# A helical minibinder against a Bacteroidota FCP1 homology domain

The starting design is a three-helix minibinder of 64 residues, modelled against an FCP1 homology domain-containing protein from Bacteroidota.

Target: MLIFLDIDGVMAPANSWKRPEFLSDGFPAFSHRATQALQRIISETSADIVLTTSHKSNYSVEEWKNIFAIRKLKTNKITRLTENTNHSSRKEEILNWFNSNTVFEDFIIIDDDKSLNSLPELLKMNLIQTSAAVGLTDEIASEALALLEKKHIHLHNSTV

Starting design: QSREEAIRLIRRLAEAIQRMREHGVEGDEEEANQLQRLVLEVATEETVREFQAEQRSWREIAAR

Predicted complex (target, then binder):
């Protein structure tokens, strides 16, 4: 199971008049609510993370594991979209990933980016769009888990 | 007709993915990715749900 995960507007909600709190690693704190919600999704699904955030290329995969660990998130595998050198929209970045990667498992996309409203239907069916001011919540985590239970697309006949 | 074509592409993609999971053939990965790109262009929520319903029906028949 894959989570295409944004950070800004998801784990770190936008608040234009408040300075972000930074932790010892120099990266902004996650909201406590978003941290609990993401941990619940990961714990119930054993999901791996594909980072979509604009910060994805500023840190190595090992550094990202440490960023999550310092914020008390237990994660499985972490990968990233390729570096966005072409000023692509978030939609284009995700489509480019799918053009080079065949998805063998269930996935969700958790992101606040408005370009994602024009994703192809197969991808849009798995989109969990946040409000940038609110970010990821337990209610949104319940929506994501319900989506996965319905299984909008199963391209394989996998069992335990 | 267009709907039927989308469902055929989804089925071909599902079959290619299944072969890769069972046998691990390298050439199948590129074929599956090409099929995925085509499916992304033509499939709708309705065609996906119709394919899923078809799969459930086949599983019920096979279980008898």

Binder helix 1 lies against target T102, F104, L155 and H156. Helix 2 hydrogen-bonds to the target segment F98–V103 and rests on L122 and L123, while helix 3 reaches E121, L122, M125 and K151–I153. Throughout, residues numbered 64 or below are the binder's, and higher numbers are the target's.

All structures and effects described here are computed predictions, and none has been checked by experiment. Each mutant is made from, and compared with, the template, meaning the best design so far.

## Helix 3 and the target's C-terminal stretch

R49→V + Q52→F is predicted to impair binding. In the template, Q52 hydrogen-bonds to the backbone of target K151 and H152, and R49 grazes H152. Phenylalanine cannot make such bonds, a plausible cost, although the mutant has no reliable pose to confirm it.

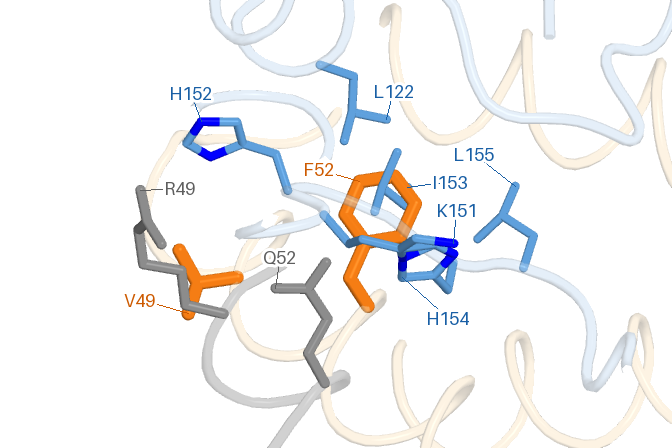
R49→V + Q52→F near target K151, H152 and I153, with old side chains in gray, new ones in orange and target residues in blue. Each close-up shows one of several predicted models, with close polar atoms joined by dashes; the discussion ignores those that don't recur across predictions.

## Helix 2 along N99 and T102

Q18→M + R37→H is expected to give a weaker binder. Q18 only brushes target H156 and N157, whereas R37 lies against N99 and bonds to its backbone. The shorter histidine may not reach that far, but its placement is uncertain.

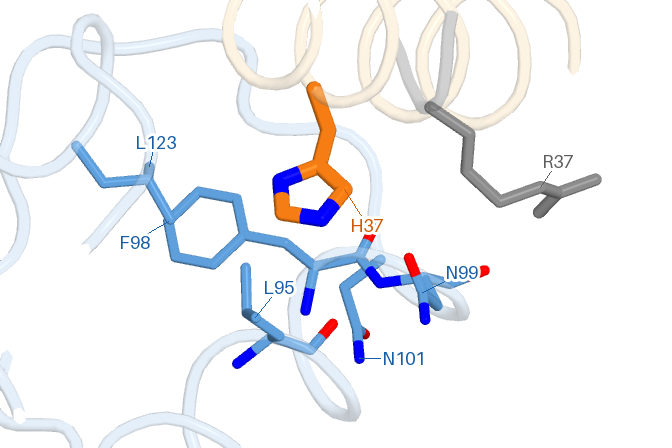
R37→H overlaid on the template pose, near target F98, N99 and N101.

N33→E + R37→T is also predicted to impair binding. It replaces side chains that hydrogen-bond to target T102 and N99. No dependable structure results, but glutamate lacks asparagine's amide donor and threonine lacks arginine's reach, so either could be responsible.

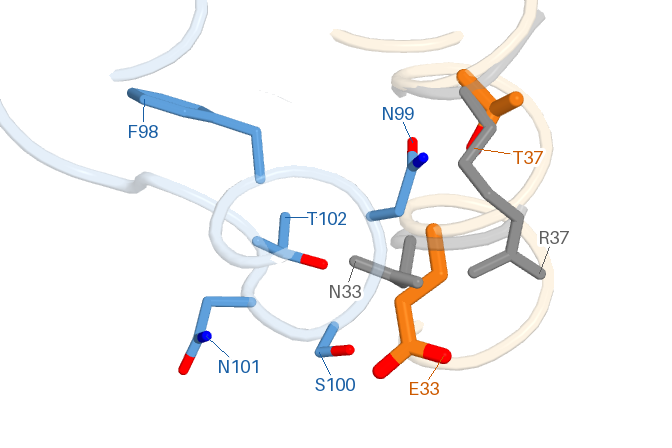
N33→E + R37→T beside target F98–T102.

## Helix 1 over F104 and L155

With M20→Y + R21→Y + L40→H, a weaker binder is expected. The template sets M20 against target F104, R21 against H156, and L40 against L122 and L123. The new contacts are unresolved; rigid rings may fit poorly, or histidine may be too polar for the leucine patch.

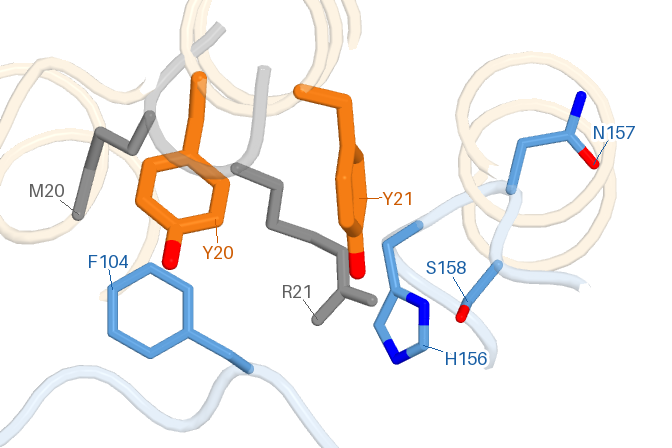
M20→Y + R21→Y overlaid on the template pose, near target F104 and H156.

I17→H + R21→V + V48→L is predicted to leave binding about the same, and is not kept. I17 normally covers target T102, F104 and L155, R21 meets H156, and V48 sits on L122, M125 and I153. The mutant cannot be placed reliably, and the contacts do not explain this tolerance.

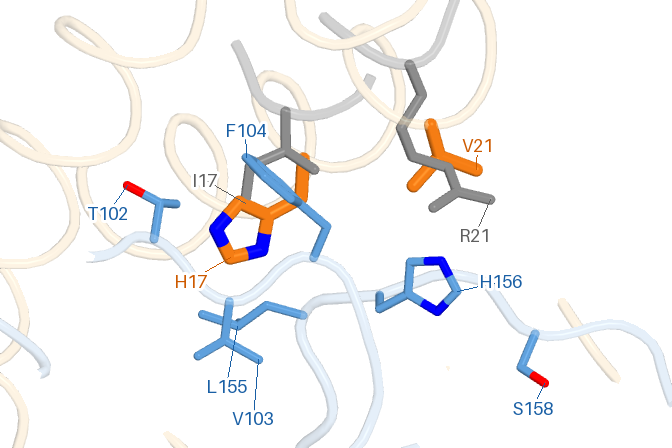
I17→H + R21→V near target F104, L155 and H156.

## The rim of the interface

E29→W + R37→K + R59→N is predicted to impair binding. E29 and R59 only skim target T102 and N157, which makes R37 a suspect. Lysine keeps the charge but may not reproduce arginine's bonding to N99; with three substitutions and no clear pose, this remains an inference.

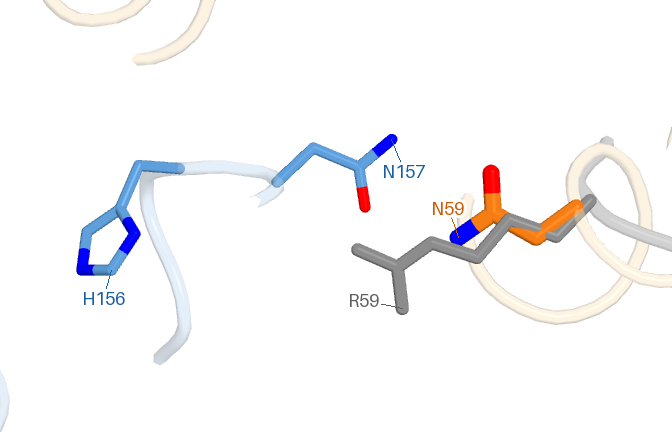
R59→N overlaid on the template pose, beside target H156 and N157.

A weaker binder is likewise expected from R21→M + R37→E + E45→Y. Tyrosine removes a negative charge close to target E121, but glutamate cannot donate a side-chain hydrogen bond to the N99 backbone, and the residue facing H156 changes too. The uncertain pose leaves these effects entangled.

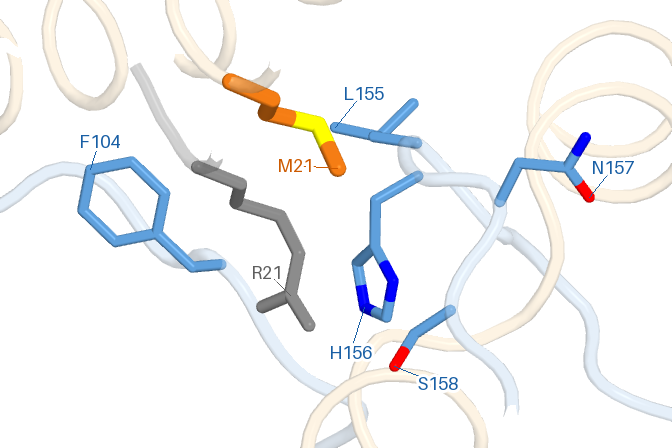
R21→M overlaid on the template pose, near target F104, L155 and H156.

F51→H + R59→Q is predicted to impair binding. The original residues make only glancing contact with target H154 and N157, and the mutant has no trustworthy pose, so the contacts offer no explanation.

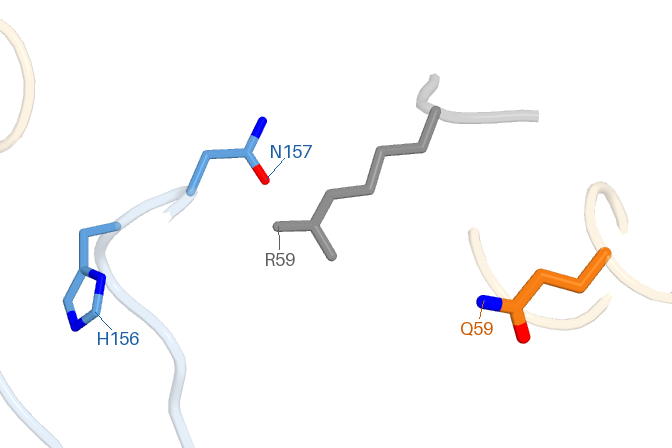
R59→Q overlaid on the template pose, beside target H156 and N157.

The mutant A14→M + R21→L is expected to be a weaker binder. A14 fits against target L155, where methionine may be crowded, and leucine may not replace the long R21 side chain on H156. Neither new residue can be located with confidence.

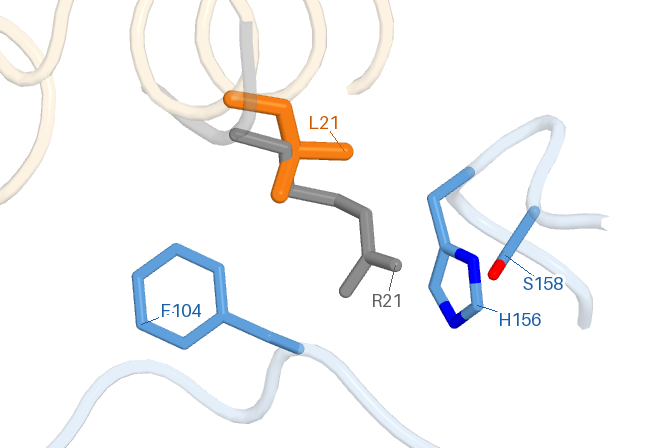
R21→L overlaid on the template pose, near target F104, H156 and S158.

## The nonpolar surfaces at F104 and L122

I17→M + V48→I is predicted to improve binding and becomes the template. Where I17 touches target T102, F104 and L155, the flexible M17 lies on F104 and I153. I48 retains L122 and M125 and exchanges I153 for E121.

The whole binder shifts: I10 gains I153, L13 moves from L155 to I153, and E15 meets L155, while R21 leaves H156 and A43 leaves L122. These modest changes in nonpolar shape seem to allow better seating, though neither can be credited alone.

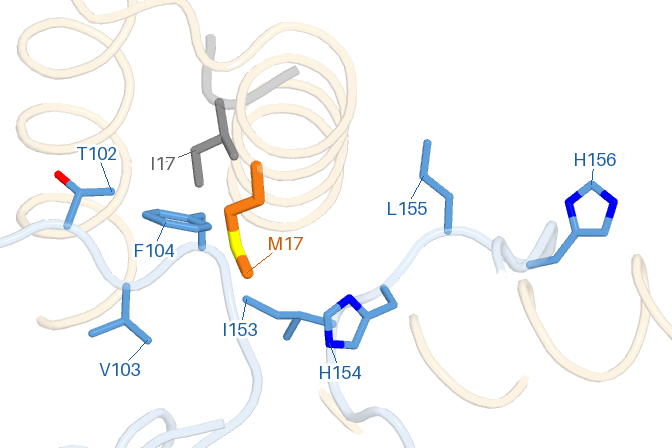
I17→M near target F104, I153 and L155.

E29→K + N33→Y + L40→F + F51→Y is predicted to impair binding severely. In the new template, E29 and N33 hydrogen-bond to target T102, and N33 also to the F98 and N101 backbone. L40 nestles among P120, L122 and L123, and F51 rests on I153. Aromatic rings at 33 and 40 may overfill these sites, but no reliable pose shows it.

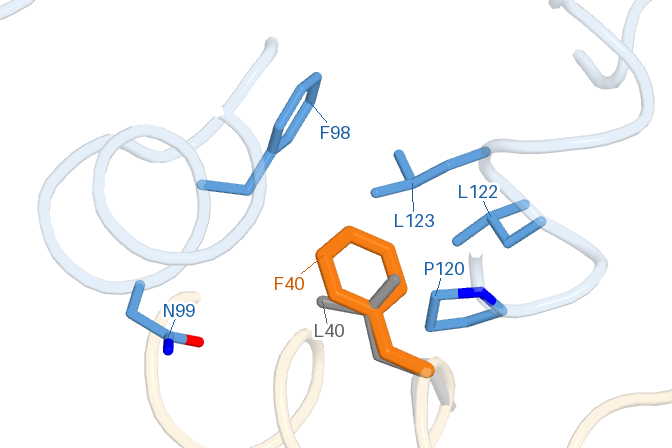
L40→F near target F98, P120, L122 and L123.

## The S100–V103 segment and E121

A6→I + N33→L is expected to give a stronger binder, and both substitutions are carried forward. L33 gives up asparagine's side-chain hydrogen bonds, keeps the backbone bond to target T102, and lies against S100 and N101. Binder V25 also gains F104. Packing can apparently replace polar bonds here, perhaps because leucine sheds water more cheaply. Position 6 has no lasting target contact before or after, but could contribute through the binder's fold.

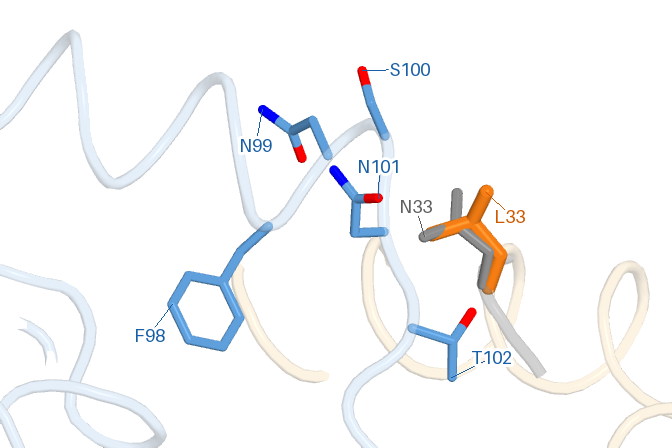
N33→L beside target S100, N101 and T102.

A much weaker binder is expected from A32→S + E45→R. A32 grazes target T102, and E45 lies against the like-charged E121. Reversing that charge looks attractive, so simple electrostatics does not explain the result. Arginine's bulk or serine's lower helix propensity may matter, but the pose is unresolved.

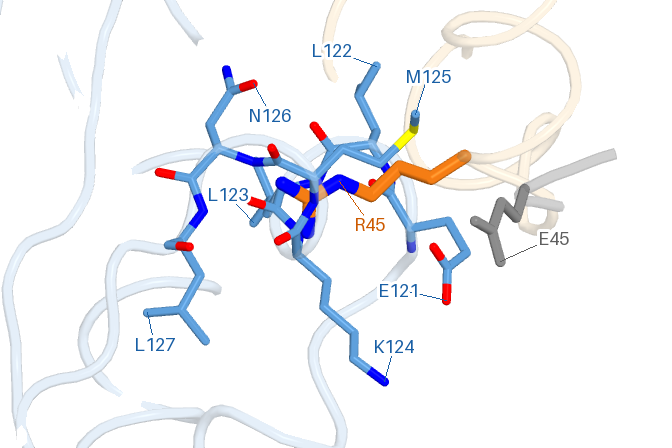
E45→R overlaid on the template pose, near target E121, K124 and M125.

M17→Q + E45→P + I61→A is predicted to improve binding, giving the next template. Q17 stays on target F104 and trades contact with I153 for a hydrogen bond to the V103 backbone. P45 still touches E121 but carries no repelling charge, and proline often suits the start of a helix. Position 61 remains without steady target contact. The gains together appear to outweigh the loss of Q18 packing on L155 and of Q52 bonding to H152.

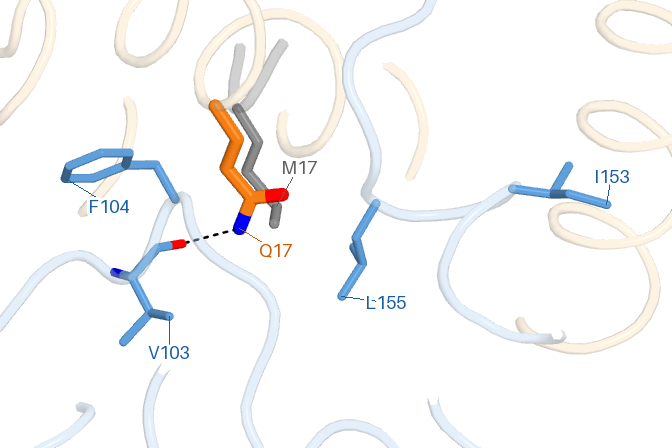
M17→Q near target V103, F104 and I153.

## Around L122 and back to T102

E22→S + R37→E + L40→F + A43→M is predicted to impair binding greatly. E22 and A43 only brush target N157 and E121, while R37 holds N99 and L40 sits among F98, P120, L122 and L123. The mutant's pose is uncertain. R37→E and L40→F each recur from an unfavorable mutant, making them likely, though unproven, causes.

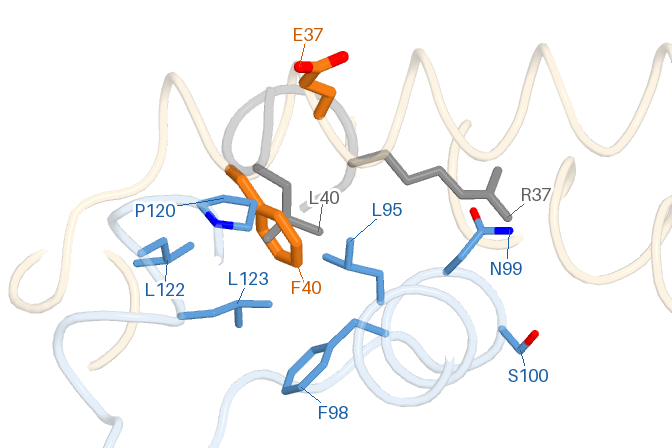
R37→E + L40→F near target F98, N99, L122 and L123.

L13→P + P45→I + F51→L is expected to be a far weaker binder. In the template, L13 skims target L122, P45 touches E121, and F51 has no steady contact. No convincing pose emerges, and proline in the middle of helix 1 may well disrupt the fold.

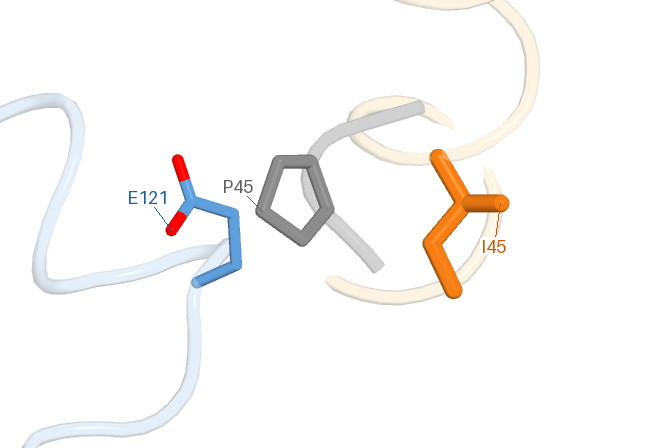
P45→I overlaid on the template pose, beside target E121.

I10→L + V25→P + V39→A + A53→R is predicted to improve binding and is adopted as the template. L10 reaches target L122, where I10 has no steady contact, and the smaller A39 largely withdraws from it. Binder A43 regains L122, while L40 leaves P120 and L122. P25 loosens the contact with F104, and position 53 stays clear of the target. Repacking around L122 is a plausible source of the gain, though no substitution is isolated.

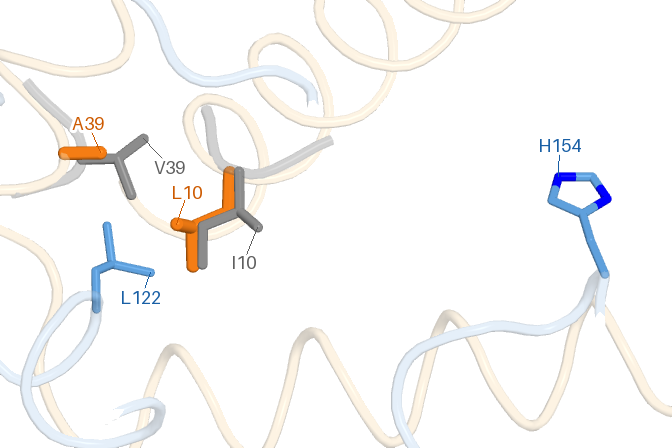
I10→L + V39→A near target L122 and H154.

E29→N + A39→K is expected to give a much weaker binder. E29 bonds to target T102 through its backbone, which asparagine could in principle retain. Lysine at 39 would put a long, charged side chain beside the nonpolar L122, the likelier problem, although the mutant cannot be placed reliably.

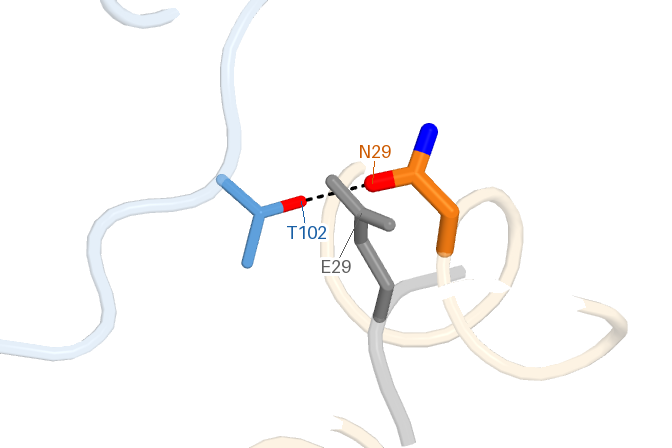
E29→N beside target T102.

## The whole interface

The best design carries A6→I + I10→L + I17→Q + V25→P + N33→L + V39→A + E45→P + V48→I + A53→R + I61→A. It is expected to be a far stronger binder than the starting design, and its interface is modelled with confidence.

Final design: QSREEIIRLLRRLAEAQQRMREHGPEGDEEEALQLQRLALEVATPETIREFQREQRSWREAAAR

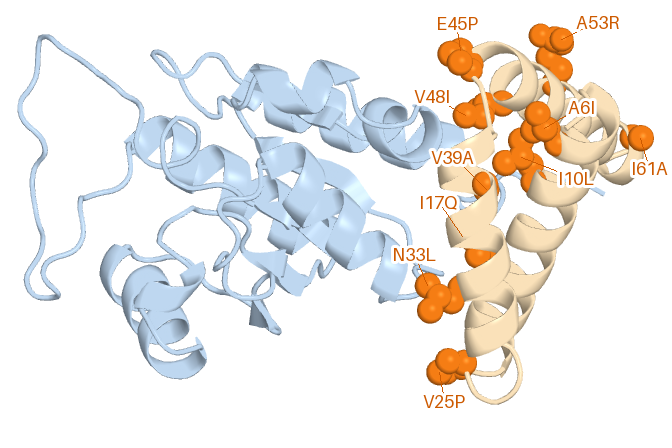
The final complex, with the target in pale blue, the binder in pale orange and side chains that differ from the start as orange spheres.

The predictions favor long polar side chains that hydrogen-bond to the target backbone: Q36 to F98, N101 and V103, R37 to N99, Q17 to V103, and R21 to F104. E29 and L33 add backbone bonds to T102, with M20, A32 and L33 packed around it. The neighboring patch favors small or aliphatic residues, with L10, A43 and I48 on target L122, L40 on F98 and L123, and an uncharged P45 beside E121.

The models argue against replacing R37, putting rings at 40, placing lysine at 39 or arginine at 45, and interrupting helix 1 with proline. Each warning rests on mutants with several substitutions, and the most consistent concerns R37: every mutant that replaces it is predicted to impair binding.